# A nanobody on the helical face of an acyl carrier protein

The surface covered by the nanobody was a mostly helical face of an acyl carrier protein from Pseudoalteromonas, with a hydrophobic center and polar and charged side chains around it. All structures and outcomes here were computed, and none rests on a binding measurement.

Target sequence: MKNKQIIKELILIQNPSVDLSNEADFSSSFAELGLDSIDVMTIVLKIKRELGIDINDEQLSKLGTVSELIEFLDNK

Starting nanobody (VHH): QVQLQESGGGLVQAGGSLRLSCAASGRTSSIVVVAWFRQTPGKEREFVAAITWSGGTTLYADSVKGRLTISRGNAKNTVSLQMNVLKPDDTAVYYCAANVRRGGISFSYWGQGTQVTVSS

In silico complex, binder last:
Amino acid sequence: MKNKQIIKELILIQNPSVDLSNEADFSSSFAELGLDSIDVMTIVLKIKRELGIDINDEQLSKLGTVSELIEFLDNK
Amino acid sequence: QVQLQESGGGLVQAGGSLRLSCAASGRTSSIVVVAWFRQTPGKEREFVAAITWSGGTTLYADSVKGRLTISRGNAKNTVSLQMNVLKPDDTAVYYCAANVRRGGISFSYWGQGTQVTVSS
């Protein structure tokens, strides 16, 4: 996963208490990790700023886990 | 289960101001976040601003930061978008949308849209 480290860093900046130390954590839902809708929207805006990649509302609705987000970004 | 209706759009000169309102009805207690999006013809809808239903947290797209303010409106079950120092690039149809408790990050309910046109 090309973007795994940067996305992990963005998530931890947004909520330092999120635990992504195990591979299985990347398959947990955003809610299970403790990220609410505003947290995820904030991360999406930072992705646009940092990587130049837009994630529209329709695409975002299909991305439920950190691994799905990373895969979406890696295929750009 | 949630209905949203925008109002307050119109024609304004560059540098001017508008105040948009989003009135929610139905099961409004289920709302977690209300957001504004905007769309110009031929482009994808883009995020503008969001507020938690409690009013405690706001979020803005970089393109509008410092110029637009989202808040809970004075009327019951409303959200307002105060738009200042408007630019021609702000011309779009503005939609309000609601995220509800079960939805994670998706916005399940959408208004019909209100046109904002900023002339140079």

Residues are numbered sequentially along each chain, without an antibody numbering scheme. Each candidate was made from the working design, the best so far, and compared with it.

At the start, the binder's CDR1 and CDR2 met target Ile38, with CDR2 also covering Met41, Thr42 and Leu45. CDR3 reached Ser37, Val40, Met41, Leu60 and Ser61. From the framework, Phe47 lay against target Met41 and Leu45, Glu44 hydrogen-bonded to Asn56, and Arg45 and Asp62 formed salt bridges with Asp57 and Arg49, respectively.

## CDR2 and CDR3 along the central helix

The first candidate combined L59I in CDR2 with F107P in CDR3 and was predicted to bind much more weakly. Binder Leu59 had rested on target Met41, Thr42 and Leu45, and Phe107 on Met41. The variant could not be placed reliably, and either substitution might have disturbed this hydrophobic cover.

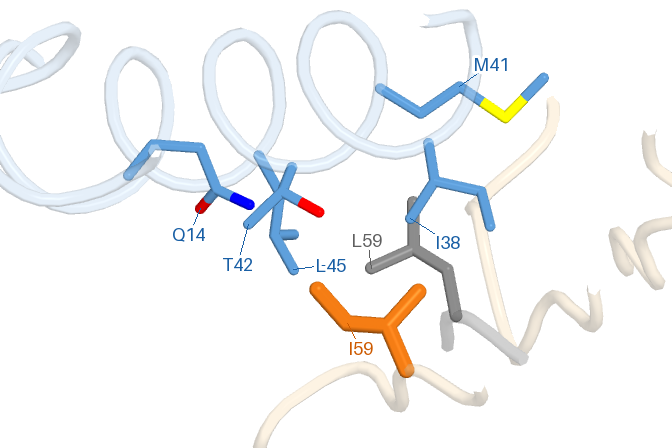
L59I near target Met41, Thr42 and Leu45, with the old side chain gray, the new one orange and target residues blue. Here and below, any dashes link polar atoms that lie close in one sampled model; a bond that most other predictions lack is treated as absent in the text.

With N99I in CDR3, computed binding fell sharply. Binder Asn99 had hydrogen-bonded to target Ser37, which an isoleucine side chain cannot do. No dependable pose emerged, suggesting that this position needed a polar group.

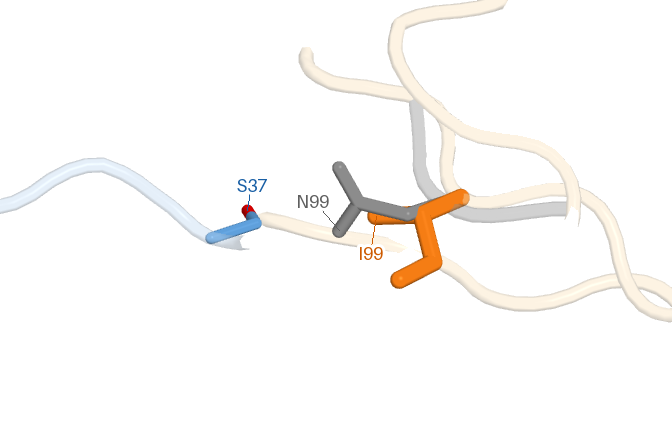
N99I beside target Ser37, laid onto the earlier design's pose.

G104L and F107L, both in CDR3, were together predicted to impair binding. Position 104 kept its backbone hydrogen bond to target Ser37, and Leu107 touched Met41 as phenylalanine had, so the contacts did not explain the decline.

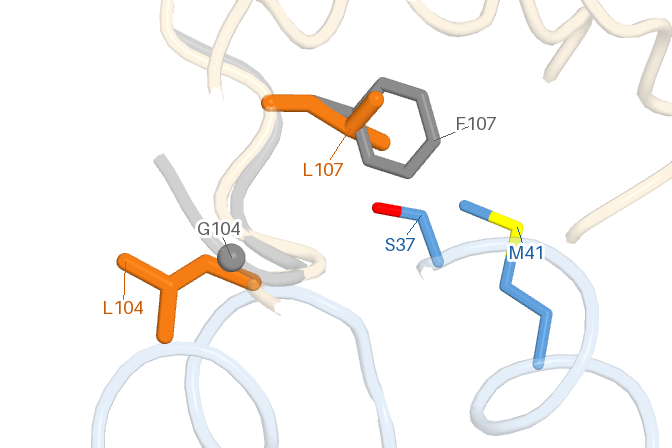
G104L and F107L with target Ser37 and Met41.

The CDR2 pair T57S and L59F was predicted to bind far more weakly. Binder Thr57 had touched target Ile38, next to the patch under Leu59. One substitution removed a methyl group and the other added a ring, and the resulting complex was too uncertain to interpret.

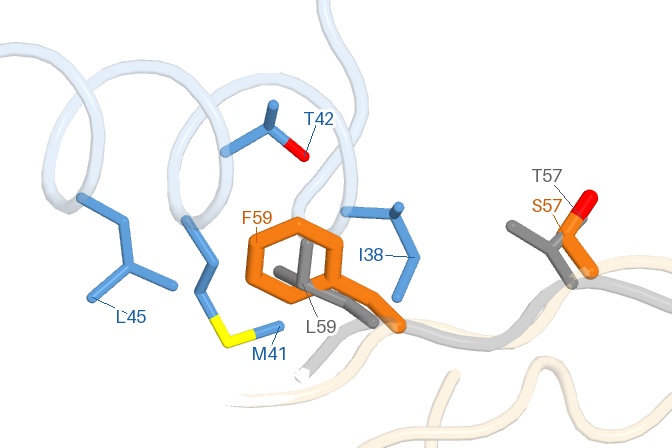
T57S and L59F near target Ile38, Met41, Thr42 and Leu45.

Computed binding also dropped steeply for A50S in CDR2 with I105T in CDR3. Binder Ala50 had only grazed target Ile38, whereas Ile105 had nestled against Ser37, Val40 and Leu60. Both substitutions put hydroxyls near greasy surfaces, a possible reason why no convincing pose was found.

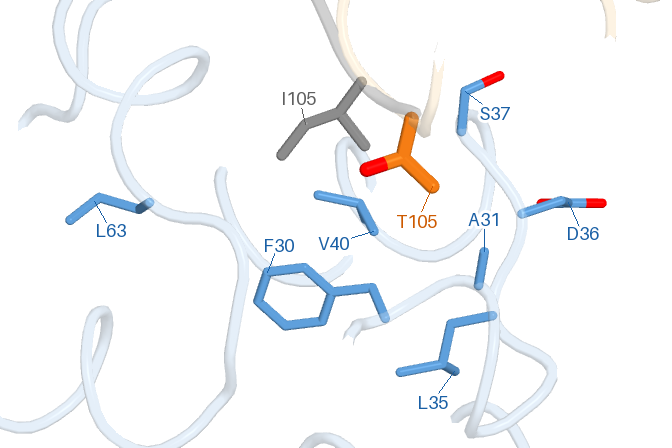
I105T among target Phe30, Ser37, Val40 and neighboring residues.

I105G alone was predicted to impair binding severely, leaving the binder's placement uncertain. Glycine removed the whole side chain that had met target Val40 and Leu60, so the isoleucine probably served as a hydrophobic anchor for CDR3.

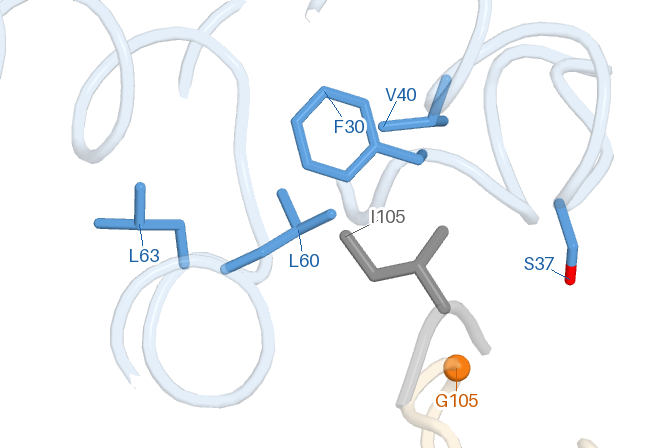
I105G near target Ser37, Val40 and Leu60, laid onto the earlier design's pose.

## The patch at Met41, Thr42 and Leu45

Tested by itself, L59F was predicted to bind much more weakly. Leucine's contacts with target Met41, Thr42 and Leu45 gave way to an unresolved arrangement. Phenylalanine is also hydrophobic, so shape seemed to matter here.

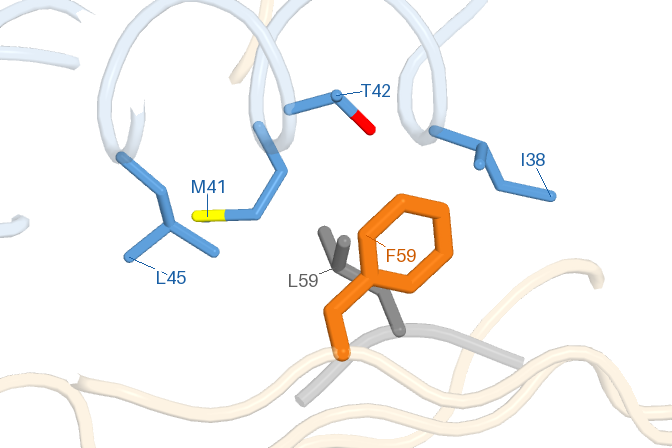
L59F facing target Ile38, Met41, Thr42 and Leu45.

L59W likewise sent computed binding far down, with no trustworthy pose. A flat, rigid ring probably could not settle against the helix as the smaller leucine had.

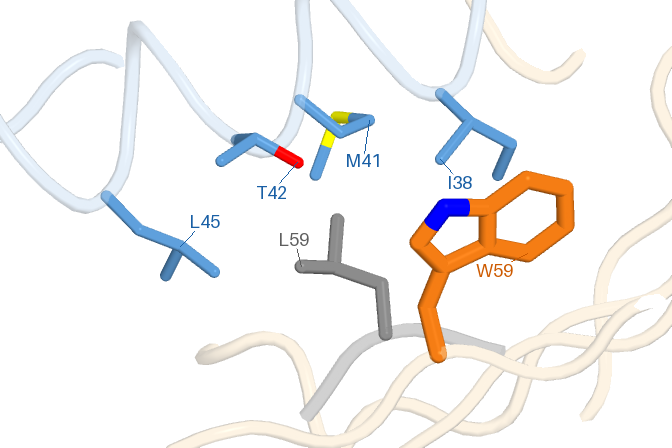
L59W against target Ile38, Met41, Thr42 and Leu45.

## Around Asp36 and Ile38

T52H in CDR2 was predicted to bind much more tightly and became the working design. Binder Thr52 had simply lain against target Ile38; histidine kept that contact and added a hydrogen bond to Asp36. Its ring can both cover an aliphatic side chain and donate to a carboxylate, which likely suited this boundary. Binder Ala50 also closed onto Ile38 and Asn99 onto Ser37, although Gly104 lost its backbone bond to Ser37.

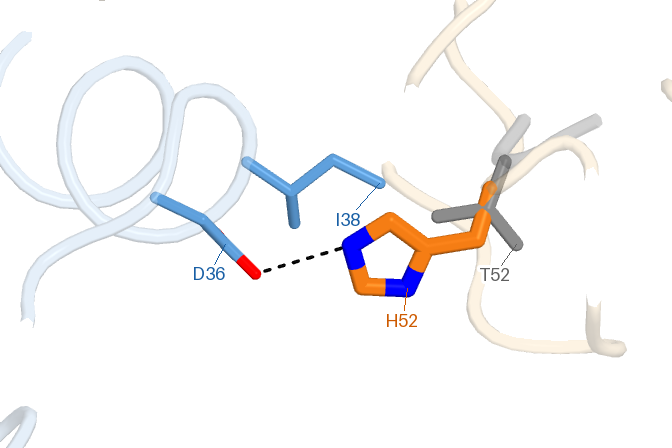
T52H beside target Asp36 and Ile38.

H52G lowered computed binding. Glycine gave up the bond to target Asp36 and scarcely reached Ile38. Binder Ala50 shifted from Ile38 to Met41, while Gly103 and Gly104 made backbone bonds to Ser37 as Asn99 and Ile105 lost their packing there. The new contacts apparently did not make up for the histidine.

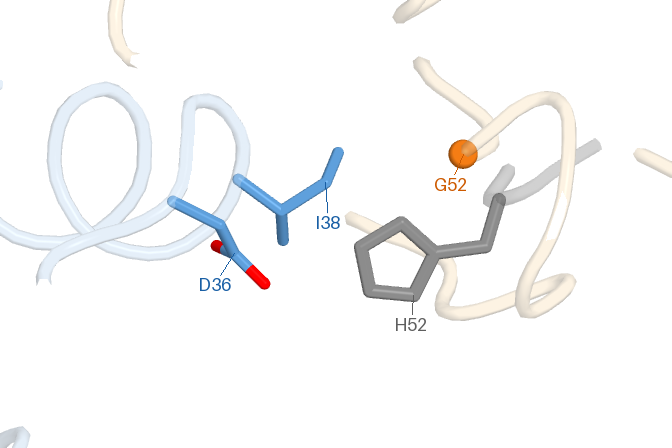
H52G with target Asp36 and Ile38.

V33Y in CDR1, paired with T57M, was predicted to impair binding greatly. Binder Val33 had touched target Ile38; tyrosine did too, and also lay against Asp36 and hydrogen-bonded to it. However, His52 lost both of those partners, and Met57 hardly met Ile38, which Leu59 now reached. The tyrosine may have displaced the histidine, and a bond to Asp36 was evidently not sufficient.

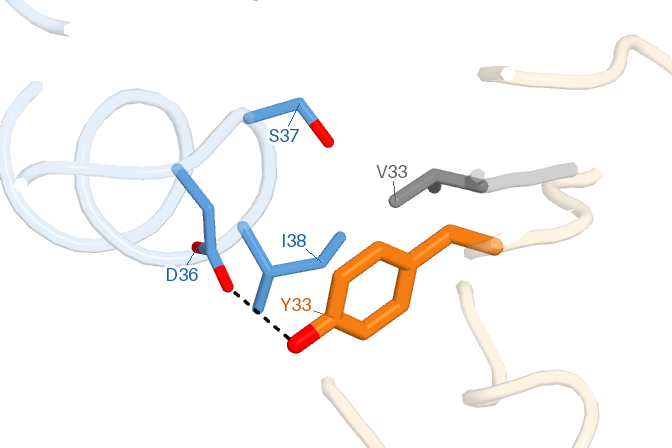
V33Y near target Asp36, Ser37 and Ile38.

The candidate carrying L59D and N99W was predicted to bind far more weakly and could not be positioned with confidence. It put a charge where leucine had covered target Met41 and Leu45, and a bulky ring where asparagine had bonded to Ser37. Either could have been responsible.

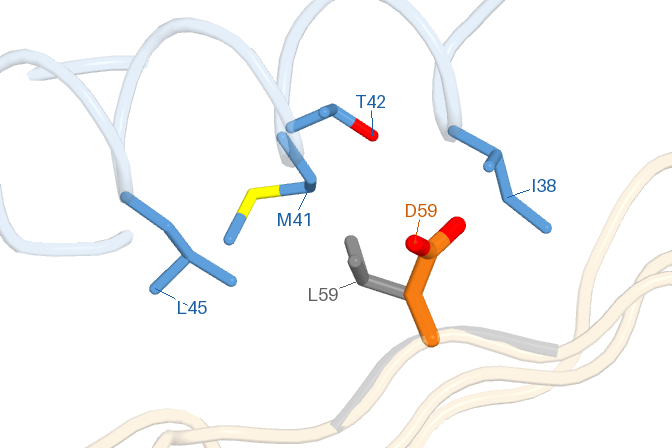
L59D near target Met41, Thr42 and Leu45, laid onto the earlier design's pose.

For T57I with L59R, computed binding went down heavily, again without a credible pose. Isoleucine replaced the threonine that had touched target Ile38, and arginine brought length and charge to leucine's largely nonpolar patch. The latter seemed a poor match, but it was not tested alone.

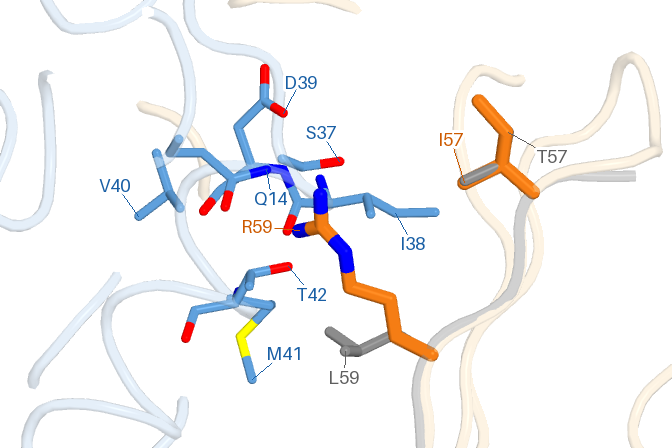
T57I and L59R along target Ile38, Met41 and Thr42, laid onto the earlier design's pose.

Together, V33A and S106N in CDR3 were predicted to improve binding, and both joined His52 in the working design. Binder Ala33 still touched target Ile38, and Asn106 met Ser61 as serine had. Leu59 gained contact with Ile38 while Thr57 lost it. Alanine may have eased crowding there, but the contacts did not show which substitution helped.

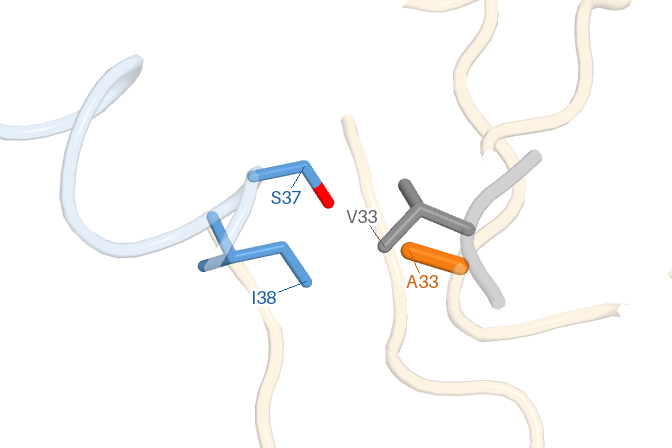
V33A beside target Ser37 and Ile38.

A33I with the reversion N106S was predicted to bind much more weakly. Binder Ile33 reached target Ser37 as well as Ile38, and Ser106 still touched Ser61. Ala50 left Ile38, Asn99 stopped packing against Ser37, and Ile105 traded Phe30 for Met41, while Gly103 and Gly104 made backbone bonds to Ser37. As with tyrosine, bulk at position 33 may have pushed its neighbors aside, though the reversion could have contributed.

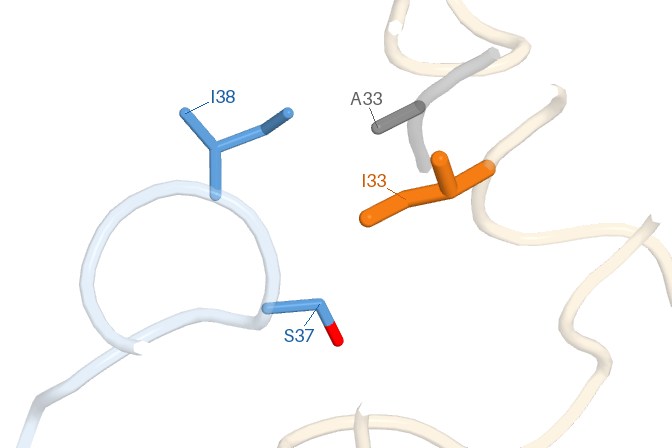
A33I against target Ser37 and Ile38.

A large fall in computed binding followed H52V with N106S. Valine kept contact with target Ile38 but could not hydrogen-bond to Asp36, and Ser106 had no stable partner. Binder Ala50 also lost Ile38, while Glu44 moved against Asn56. The result agreed with a role for histidine's polar ring without isolating it.

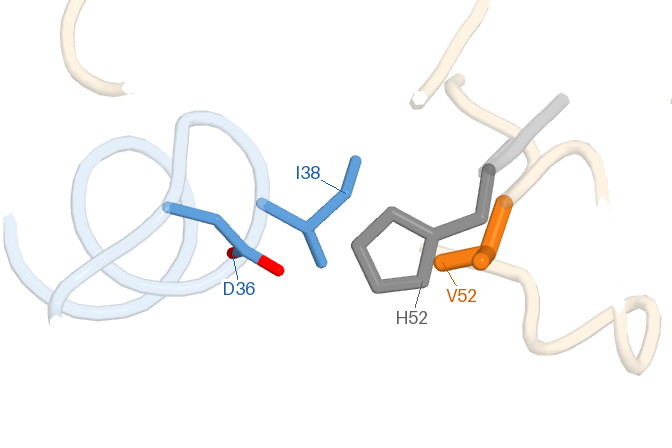
H52V near target Asp36 and Ile38.

## CDR3 beside Ser37

F107P on its own was predicted to impair binding strongly. In this working design, binder Phe107 lay against target Ser37. Proline removed the aromatic surface and constrained the backbone, either of which might explain why no reliable pose remained.

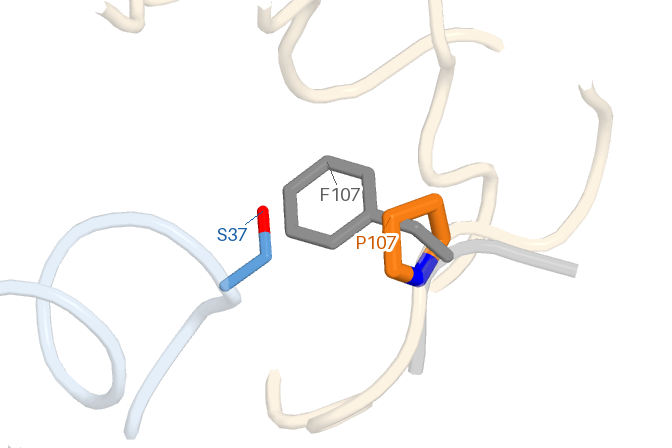
F107P beside target Ser37.

N99S with F107W was predicted to bind more tightly, and both were kept. Binder Ser99 preserved the hydrogen bond to target Ser37 while giving up asparagine's packing, and Trp107 covered Met41 as well as Ser37. Ile105 lost contact with Phe30. A smaller polar residue may have made room for the larger ring, but their separate effects were unknown.

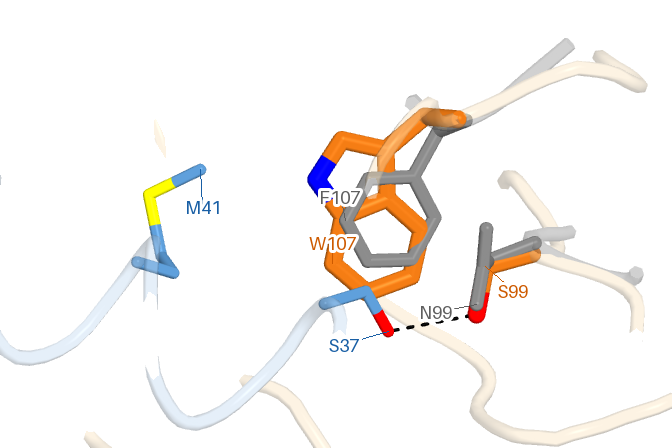
N99S and F107W with target Ser37 and Met41.

## The whole interface

That candidate was the best overall. It carried V33A, T52H, N99S, S106N and F107W, had a confidently modelled interface, and was predicted to bind much more tightly than the starting nanobody.

Final sequence: QVQLQESGGGLVQAGGSLRLSCAASGRTSSIVAVAWFRQTPGKEREFVAAIHWSGGTTLYADSVKGRLTISRGNAKNTVSLQMNVLKPDDTAVYYCAASVRRGGINWSYWGQGTQVTVSS

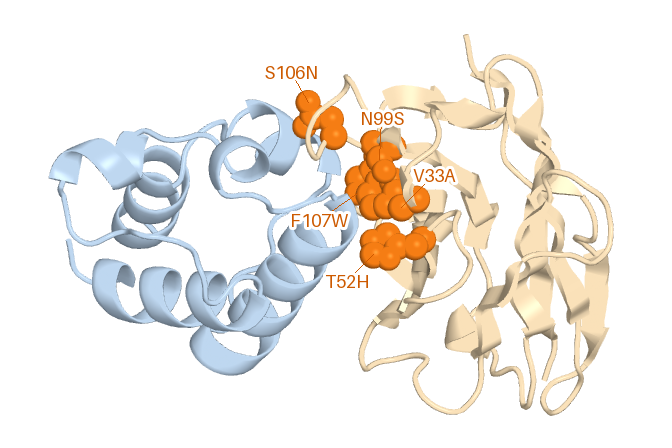
The final complex, with the target pale blue, the binder pale orange and side chains that differ from the start shown as orange spheres.

The predictions favored close hydrophobic cover of the target's central helix, with well-placed hydrogen bonds at its end. On the binder, this meant leucine at 59 over target Ile38, Met41, Thr42 and Leu45, and isoleucine at 105 against Val40 and Leu60. Histidine at 52, spanning target Asp36 and Ile38, gave the only gain traced to a single substitution.

Paired substitutions supported a small residue at binder position 33 beside target Ile38, a small hydrogen-bonding one at 99 facing Ser37, and a large aromatic at 107 over Ser37 and Met41. Binder Asn106 accompanied a gain but was not among the final contacts. The framework's salt bridges to target Asp57 and Arg49 persisted, though they were never varied.

The predictions argued against aromatic rings at binder position 59, isoleucine at 99, glycine at 52 or 105, and proline at 107. Less certainly, because they came with other substitutions, they also disfavored charge at 59 and bulk at 33.